The target is an iclR-type helix-turn-helix domain-containing protein from Acinetobacter. The site is a largely helical surface with adjoining loops, and the binder is an antibody Fv.

Target sequence: MSKEYDFQTMDWCPSMHAVTQGEKMIRVLRQMMAKRGKTSVSDVMVLMEGNRRTVQRYLGQLEQAGYIQRDGATPAGFTVTEKTKQIFTVKVAA

Starting design: VH: QVQLVQSGAEVKKPGASVKVSCKAFGYTFTKYIIHWVRQAPGQGLEWVGWISPFFDITNYAQKFQGRVTMTRDTSISTAYMELSRLRSDDTAVYYCAREDDGSFGFDIWGQGTMVTVSS VL: DIQMTQSPSSVSASVGDRVTIACRASESIDDFLNWYQQRPGKAPQLLIYAASNLQSGVPSRFSGSGSGTDFTLTINSLQPEDFATYYCQQDLSTPFTFGGGTKLEIK

Here is the predicted structure of the unmutated complex.
Amino acid sequence: MSKEYDFQTMDWCPSMHAVTQGEKMIRVLRQMMAKRGKTSVSDVMVLMEGNRRTVQRYLGQLEQAGYIQRDGATPAGFTVTEKTKQIFTVKVAA
Amino acid sequence: QVQLVQSGAEVKKPGASVKVSCKAFGYTFTKYIIHWVRQAPGQGLEWVGWISPFFDITNYAQKFQGRVTMTRDTSISTAYMELSRLRSDDTAVYYCAREDDGSFGFDIWGQGTMVTVSS
Amino acid sequence: DIQMTQSPSSVSASVGDRVTIACRASESIDDFLNWYQQRPGKAPQLLIYAASNLQSGVPSRFSGSGSGTDFTLTINSLQPEDFATYYCQQDLSTPFTFGGGTKLEIK
């Protein structure tokens, strides 16, 4: 019995996981753009699953990647950057 | 001045429903999350749930899931909490409170609404 | 759910005294801990957020300390208006649970 289905070359489906994480990011960023003024950690907790620690870490990662910026308050408020606005600005050719 | 003003006291029979209103003054209503907290007579505080008025998205404590509904009307800066299938142990003062976007604490509270459930 | 335990349940003290109130969480909540004051017949009022930050307008005789599971509210030099019930609350994860309260009474 030597036929082994080669599970070692079958990675976990990173495209499905990556798509799901990308959908979360798109939803969060789009909702932040819709809200005038700053977005708080609690605002994002309403939008996604996670406790405050998890959401704070996620927002820190989005900031580190240049998608959002903080206002220096304690606790911090966040707004989207020009990078994010440009991603969501698409001209459709006529 | 910033304040939350709640509707008046209610007396209800078991099995009925109650809807409490919470009107915001002096700030942009949709900018802040609204929490609902209750306090039975002589007892401590119990978190019921929250609503984002901007997103119209809610989350409820598990013990109220299926009996509570939180809504809002942004045109009149008012949040609502409706509790159905009332029981005597739902007798409490019900508070709405605003979450400060800088501190996460509940910085502004309504005056409270007494809901009495009795036969 | 995260359980919040306050002690003592009540304390008697005199004007000018220093009082310490303890709050313990059933699991680590980092510094996601608020303190509220509730005078009889009134809504709660925020005193301390993020374990140690004084809310605007709160007298400096109030202070908070702790992180993780063990937290303390301290009131230095009690004033007549400080006789009230005090609640801790975690805001790490829903449901945002409160402690059972500590009633501070005049001796």

Binder residues carry H: (heavy) or L: (light), target residues have no prefix, and numbering is sequential along each chain. Every structure and outcome here is computed, not measured.

Initially, CDR-H2 covers Gln31, Ala34, Lys35 and the hydrophobic stretch from Met45 to Leu47. H:Ile33 and H:Glu99 meet Ser42, H:Phe104 lies against Val41, Arg52 and Pro75, and the light chain gathers around Asn51, Arg52 and Arg53.

## Mutant 1

H:I33Y with H:D101Y is predicted to bind far worse than the start. H:Ile33 rests on Ser42, while H:Asp101 only grazes Lys38, Ser40 and Pro75. The tyrosines may crowd this area, but the mutant has no reliable pose to inspect.

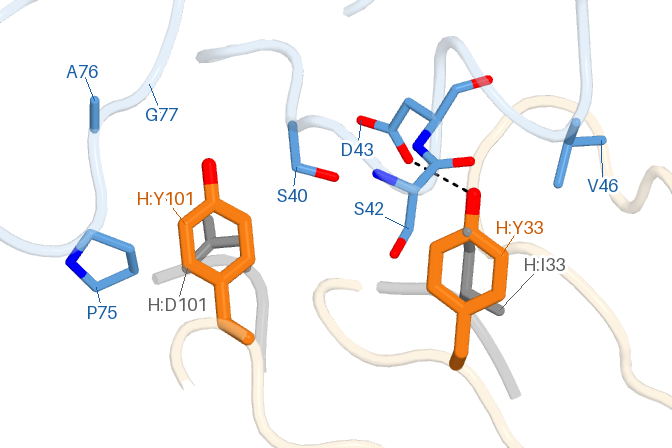
H:D101Y and H:I33Y near Ser42, Asp43 and Pro75, with old side chains gray, new ones orange and target residues blue. Dashes in these pictures mark polar contacts in a single prediction; the description keeps to bonds found in a majority of the models.

## Mutant 2

Predicted affinity falls sharply with H:S103F and L:S28G. H:Ser103 brushes Pro75, and L:Ser28 makes a backbone hydrogen bond to Arg53. Added bulk or a more flexible loop could be responsible, but the new contacts are too uncertain to say.

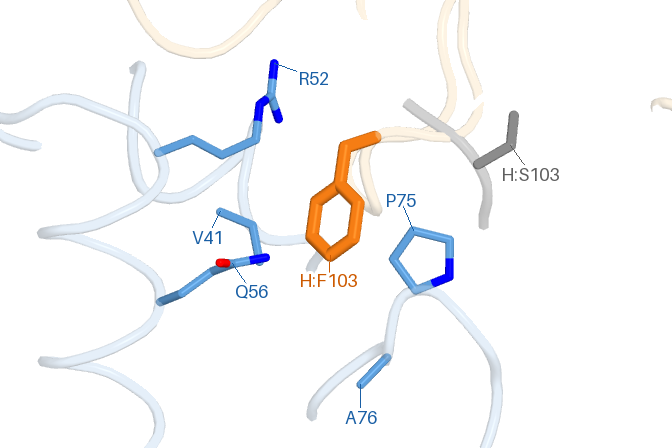
H:S103F overlaid on the earlier pose, near Arg52, Gln56 and Pro75.

## Mutant 3

H:F54I leaves predicted affinity about unchanged and is not kept. Isoleucine retains the ring's contact with Lys35 but loses Ala34. Elsewhere, H:Ser52 gains a hydrogen bond to Asp43 and packing shifts around Pro75 and Arg52, so gains may offset losses.

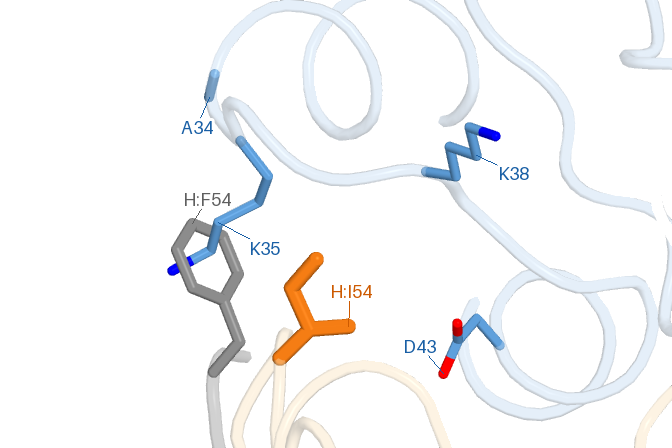
H:F54I beside Ala34 and Lys35.

## Mutant 4

Combining H:S103I and L:S93Y gives a much poorer predicted binder. The serines sit by Pro75 and against Asn51, respectively, and their replacements cannot be placed with confidence. Position H:103 may have little room, though neither larger residue has been tried alone.

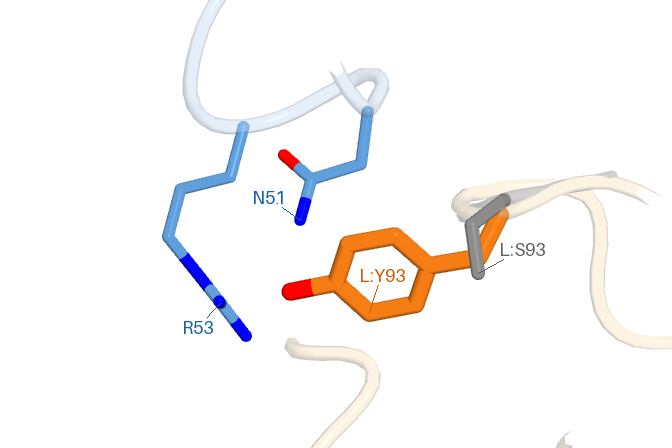
L:S93Y overlaid on the earlier pose, near Asn51 and Arg53.

## Mutant 5

H:G102V with L:F32L is computed to be strongly unfavorable. H:Gly102 skims Thr74 and Pro75, while L:Phe32 lies against Arg52, Arg53 and Gln56. No dependable pose emerges. Leucine lacks the flat face that suits arginine, and valine restricts the backbone, so either could contribute.

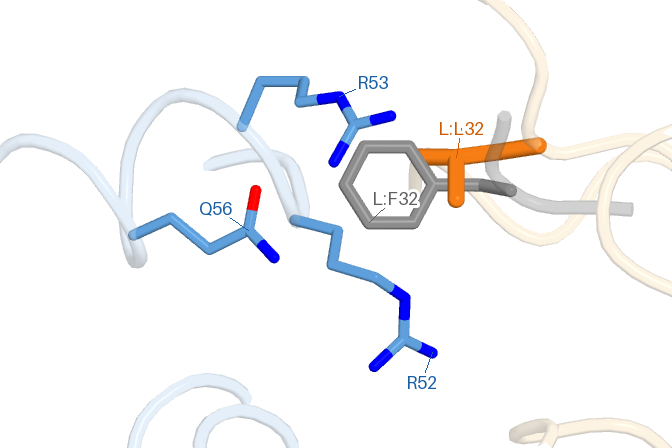
L:F32L beside Arg52, Arg53 and Gln56.

## Mutant 6

With H:I57K and L:D91N, predicted affinity rises, making this the best design so far. H:Lys57 touches Val46 as isoleucine does. L:Asn91 keeps the backbone hydrogen bond to Arg52 but gives up the salt bridge, and L:Ser28 loses its bond to Arg53. These contacts do not explain the gain.

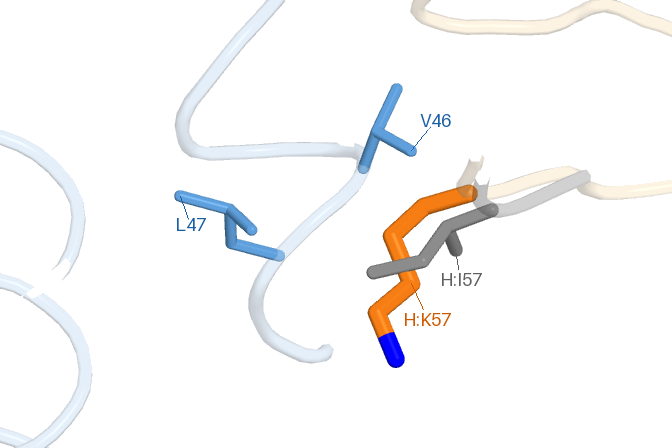
H:I57K beside Val46 and Leu47.

## Mutant 7

Adding H:F55L and H:D101I makes predicted affinity fall steeply. H:Phe55 spans Gln31, Lys35, Asp43 and Leu47, whereas H:Asp101 hardly reaches the target. Leucine may cover that broad patch poorly, but without a trustworthy pose the isoleucine is equally suspect.

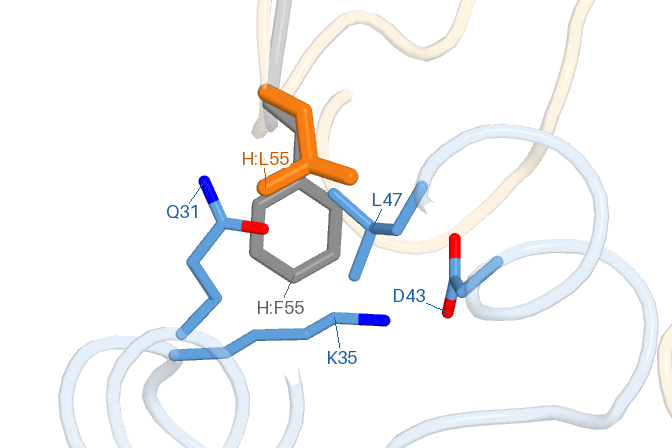
H:F55L overlaid on the earlier pose, among Gln31, Lys35, Asp43 and Leu47.

## Mutant 8

On its own, H:I33Y is predicted to bind worse. Tyrosine keeps the Ser42 contact, reaches Val46 and adds hydrogen bonds to Ser42 and Asp43, while H:Phe54 loses Ala34. Accommodating the rigid ring may cost more than the new bonds return.

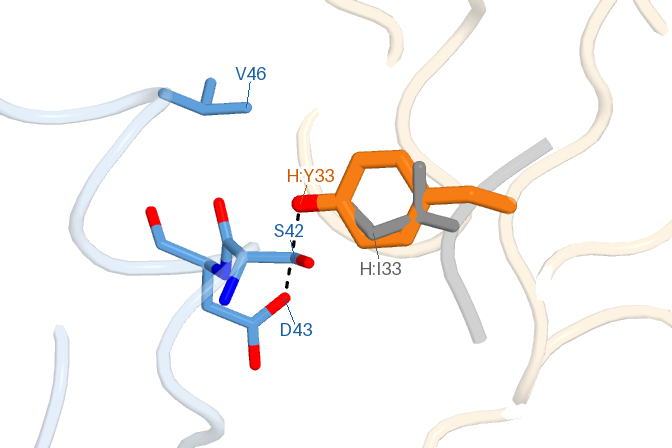
H:I33Y beside Ser42, Asp43 and Val46.

## Mutant 9

H:F54W plus L:L92D yields a far poorer predicted binder. H:Phe54 contacts Ala34 and Lys35, and L:Leu92 lies along Asn51, Arg52 and Arg53, bonding backbone to backbone with Arg52. The mutant's pose is uncertain. Aspartate's charge may not make up for leucine's packing, or tryptophan may be too large.

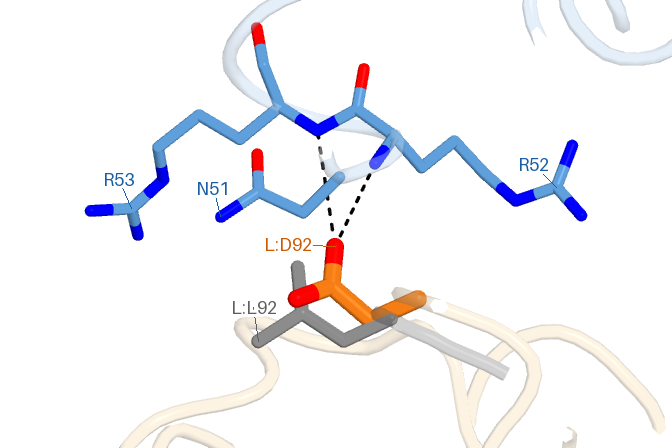
L:L92D beside Asn51, Arg52 and Arg53.

## Mutant 10

The pairing of H:I33Y and L:F96R is computed to be highly unfavorable. The original residues touch Ser42 and Met45, and no convincing pose is found for the mutant. The tyrosine already hurts alone, and arginine plausibly adds a penalty by bringing charge to hydrophobic Met45.

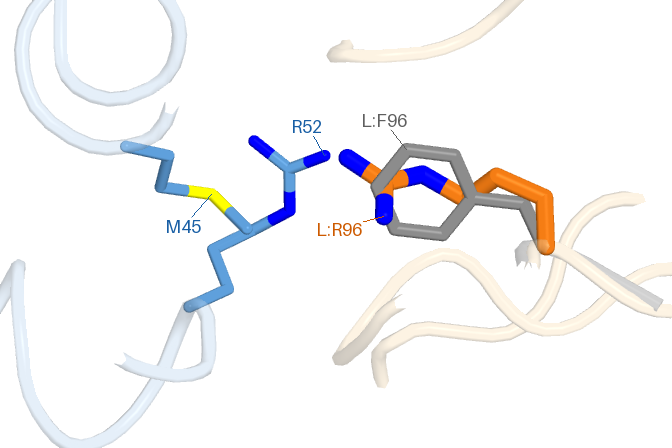
L:F96R overlaid on the earlier pose, near Met45 and Arg52.

## Mutant 11

Predicted affinity falls with H:F104L and L:S93K. H:Leu104 still meets Arg52 and Pro75 but no longer Val41, and L:Lys93 keeps the Asn51 contact. Losing the ring may matter, as may adding positive charge near the target's arginines.

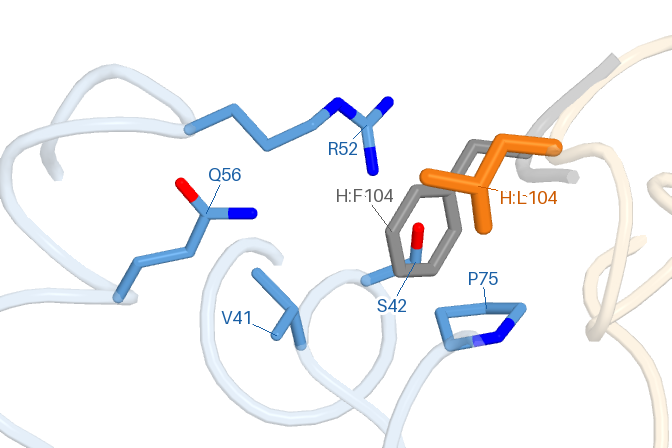
H:F104L among Val41, Arg52 and Pro75.

## Mutant 12

H:F54Y is computed to be roughly neutral and is not carried forward. Tyrosine stays against Lys35 and trades packing on Ala34 for hydrogen bonds to the backbone of both residues. These may simply replace bonds to water.

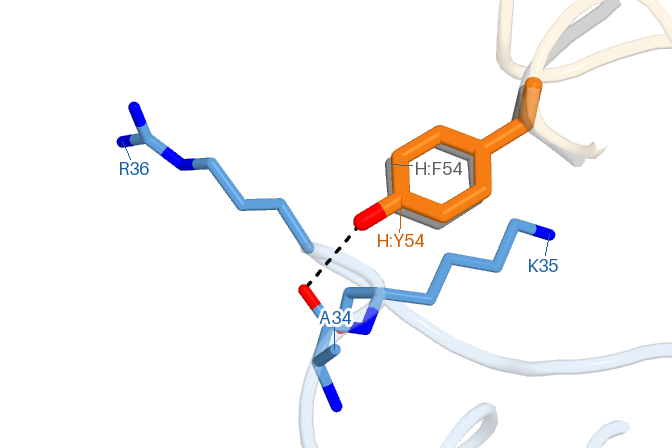
H:F54Y beside Ala34, Lys35 and Arg36.

## Mutant 13

H:F55Y with H:F104Y gives a better predicted binder, and both substitutions are kept. H:Tyr55 preserves phenylalanine's broad packing and adds a hydrogen bond to the Gln31 backbone. H:Tyr104 holds Val41 and Arg52 while exchanging Pro75 for Ser42, and L:Ser28 regains its bond to Arg53. Rings bearing a hydroxyl may suit these partly polar surfaces, though neither can be credited alone.

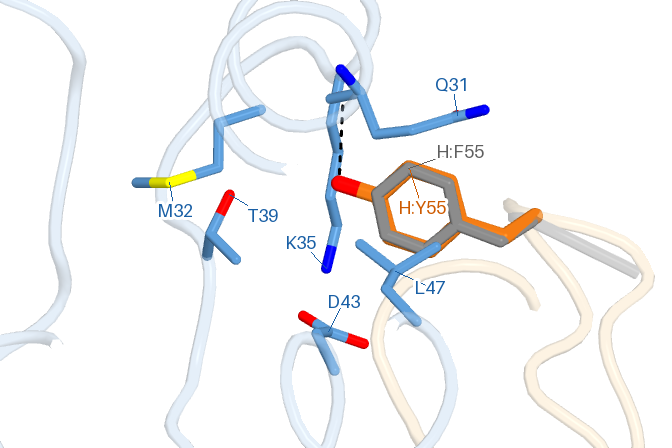
H:F55Y among Gln31, Lys35, Thr39, Asp43 and Leu47.

## Mutant 14

H:K31D and H:D101P together are computed to be favorable and join the best design so far. The old residues scarcely reach Lys35 and Pro75, respectively. Now both positions press against Pro75, and H:Pro101 also meets Ala76. Nearby, H:Thr30 gains a backbone hydrogen bond to Lys35, H:Ile33 reaches Asp43, and H:Ser52 swaps Val46 packing for a hydrogen bond to Asp43. Proline may steady CDR-H3, while aspartate may suit the basic surroundings of Lys35.

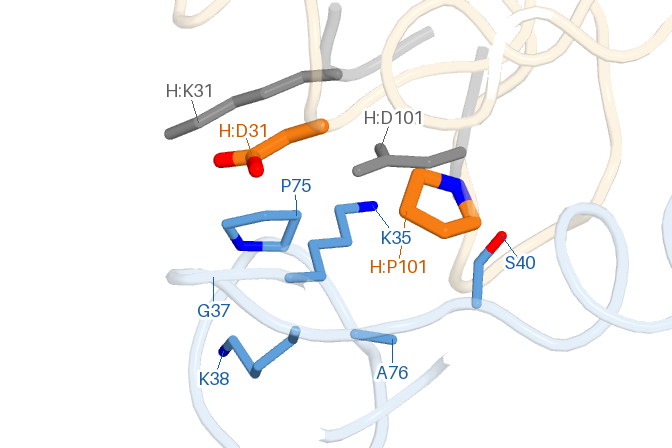
H:D101P and H:K31D near Lys35, Lys38, Pro75 and Ala76.

## Mutant 15

Predicted affinity rises with H:I33M, which is carried forward. Methionine keeps the Ser42 contact and loses Asp43, so contacts alone do not explain the gain. A flexible, unbranched side chain may fit here more easily than isoleucine or tyrosine.

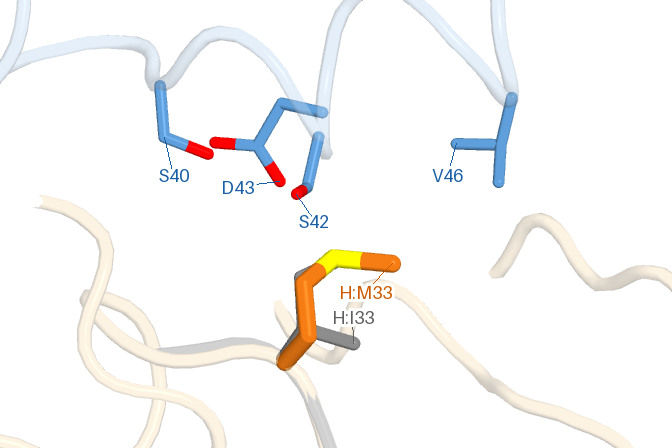
H:I33M beside Ser42, Asp43 and Val46.

## Mutant 16

The mutant carrying H:P101A and L:D30N is predicted to bind worse. Alanine still touches Pro75, but L:Asn30 loses the salt bridge to Arg53. H:Thr30 also lets go of Lys35, and H:Asp31 of Pro75. Both the lost charge and a looser loop are plausible causes.

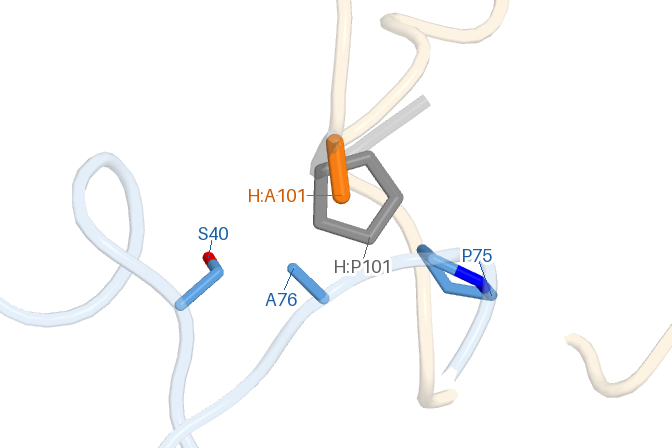
H:P101A beside Ser40, Pro75 and Ala76.

## Mutant 17

With H:E99D and H:P101F, predicted affinity falls greatly. In the best design so far, H:Glu99 hydrogen-bonds to Ser42 and forms a salt bridge with Arg52, while H:Pro101 rests on Pro75. Aspartate may be too short or phenylalanine too bulky, but the mutant cannot be reliably positioned.

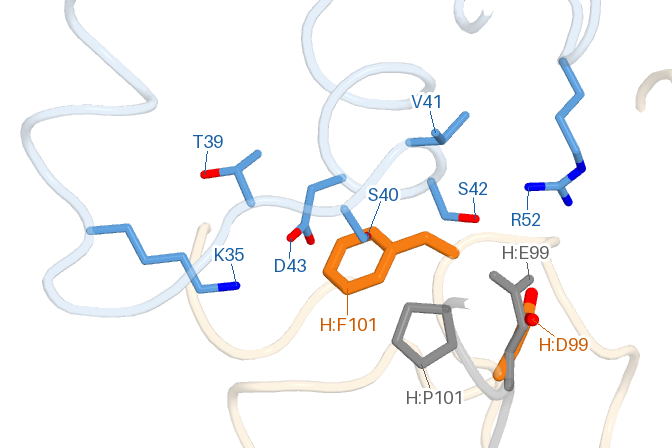
H:P101F and H:E99D overlaid on the earlier pose, near Ser40, Ser42 and Arg52.

## The overall best and what the target wants

Mutant 15 is the best overall and is predicted to bind far better than the start, with a confidently modelled interface. It carries H:K31D, H:I33M, H:F55Y, H:I57K, H:D101P, H:F104Y and L:D91N.

Final design: VH: QVQLVQSGAEVKKPGASVKVSCKAFGYTFTDYMIHWVRQAPGQGLEWVGWISPFYDKTNYAQKFQGRVTMTRDTSISTAYMELSRLRSDDTAVYYCAREDPGSYGFDIWGQGTMVTVSS VL: DIQMTQSPSSVSASVGDRVTIACRASESIDDFLNWYQQRPGKAPQLLIYAASNLQSGVPSRFSGSGSGTDFTLTINSLQPEDFATYYCQQNLSTPFTFGGGTKLEIK

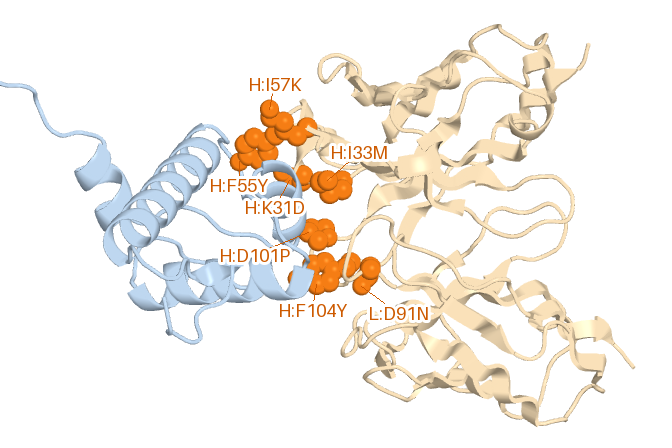
The final complex, with the target pale blue, the binder pale orange and side chains that differ from the start as orange spheres.

The predictions favor aromatic packing backed by polar contacts. In the final model, H:Tyr55 covers the patch between Gln31 and Leu47 and hydrogen-bonds to Gln31 and Thr39. H:Tyr104 lies on Val41 and Arg52 and bonds to Gln56, while H:Trp50 and L:Phe96 cover Met45. Arg52 and Arg53 appear to want both packing, from L:Phe32 and L:Leu92, and acidic partners, H:Glu99 and L:Asp30. Pro75 is met by H:Asp31, H:Tyr32 and H:Pro101.

Flexible methionine at H:33, against Ser42, is the only gain traced to a single substitution. The others come in pairs, including the unexplained H:Lys57 with L:Asn91. Position H:54 accepts phenylalanine, isoleucine or tyrosine about equally.

The predictions disfavor tyrosine at H:33, despite its extra hydrogen bonds. With less certainty, since the substitutions are paired, they also argue against bulky residues at H:101 to H:103, leucine in place of the rings at H:55, H:104 or L:32, charge at L:92 or L:96, shortening H:Glu99 and neutralizing L:Asp30.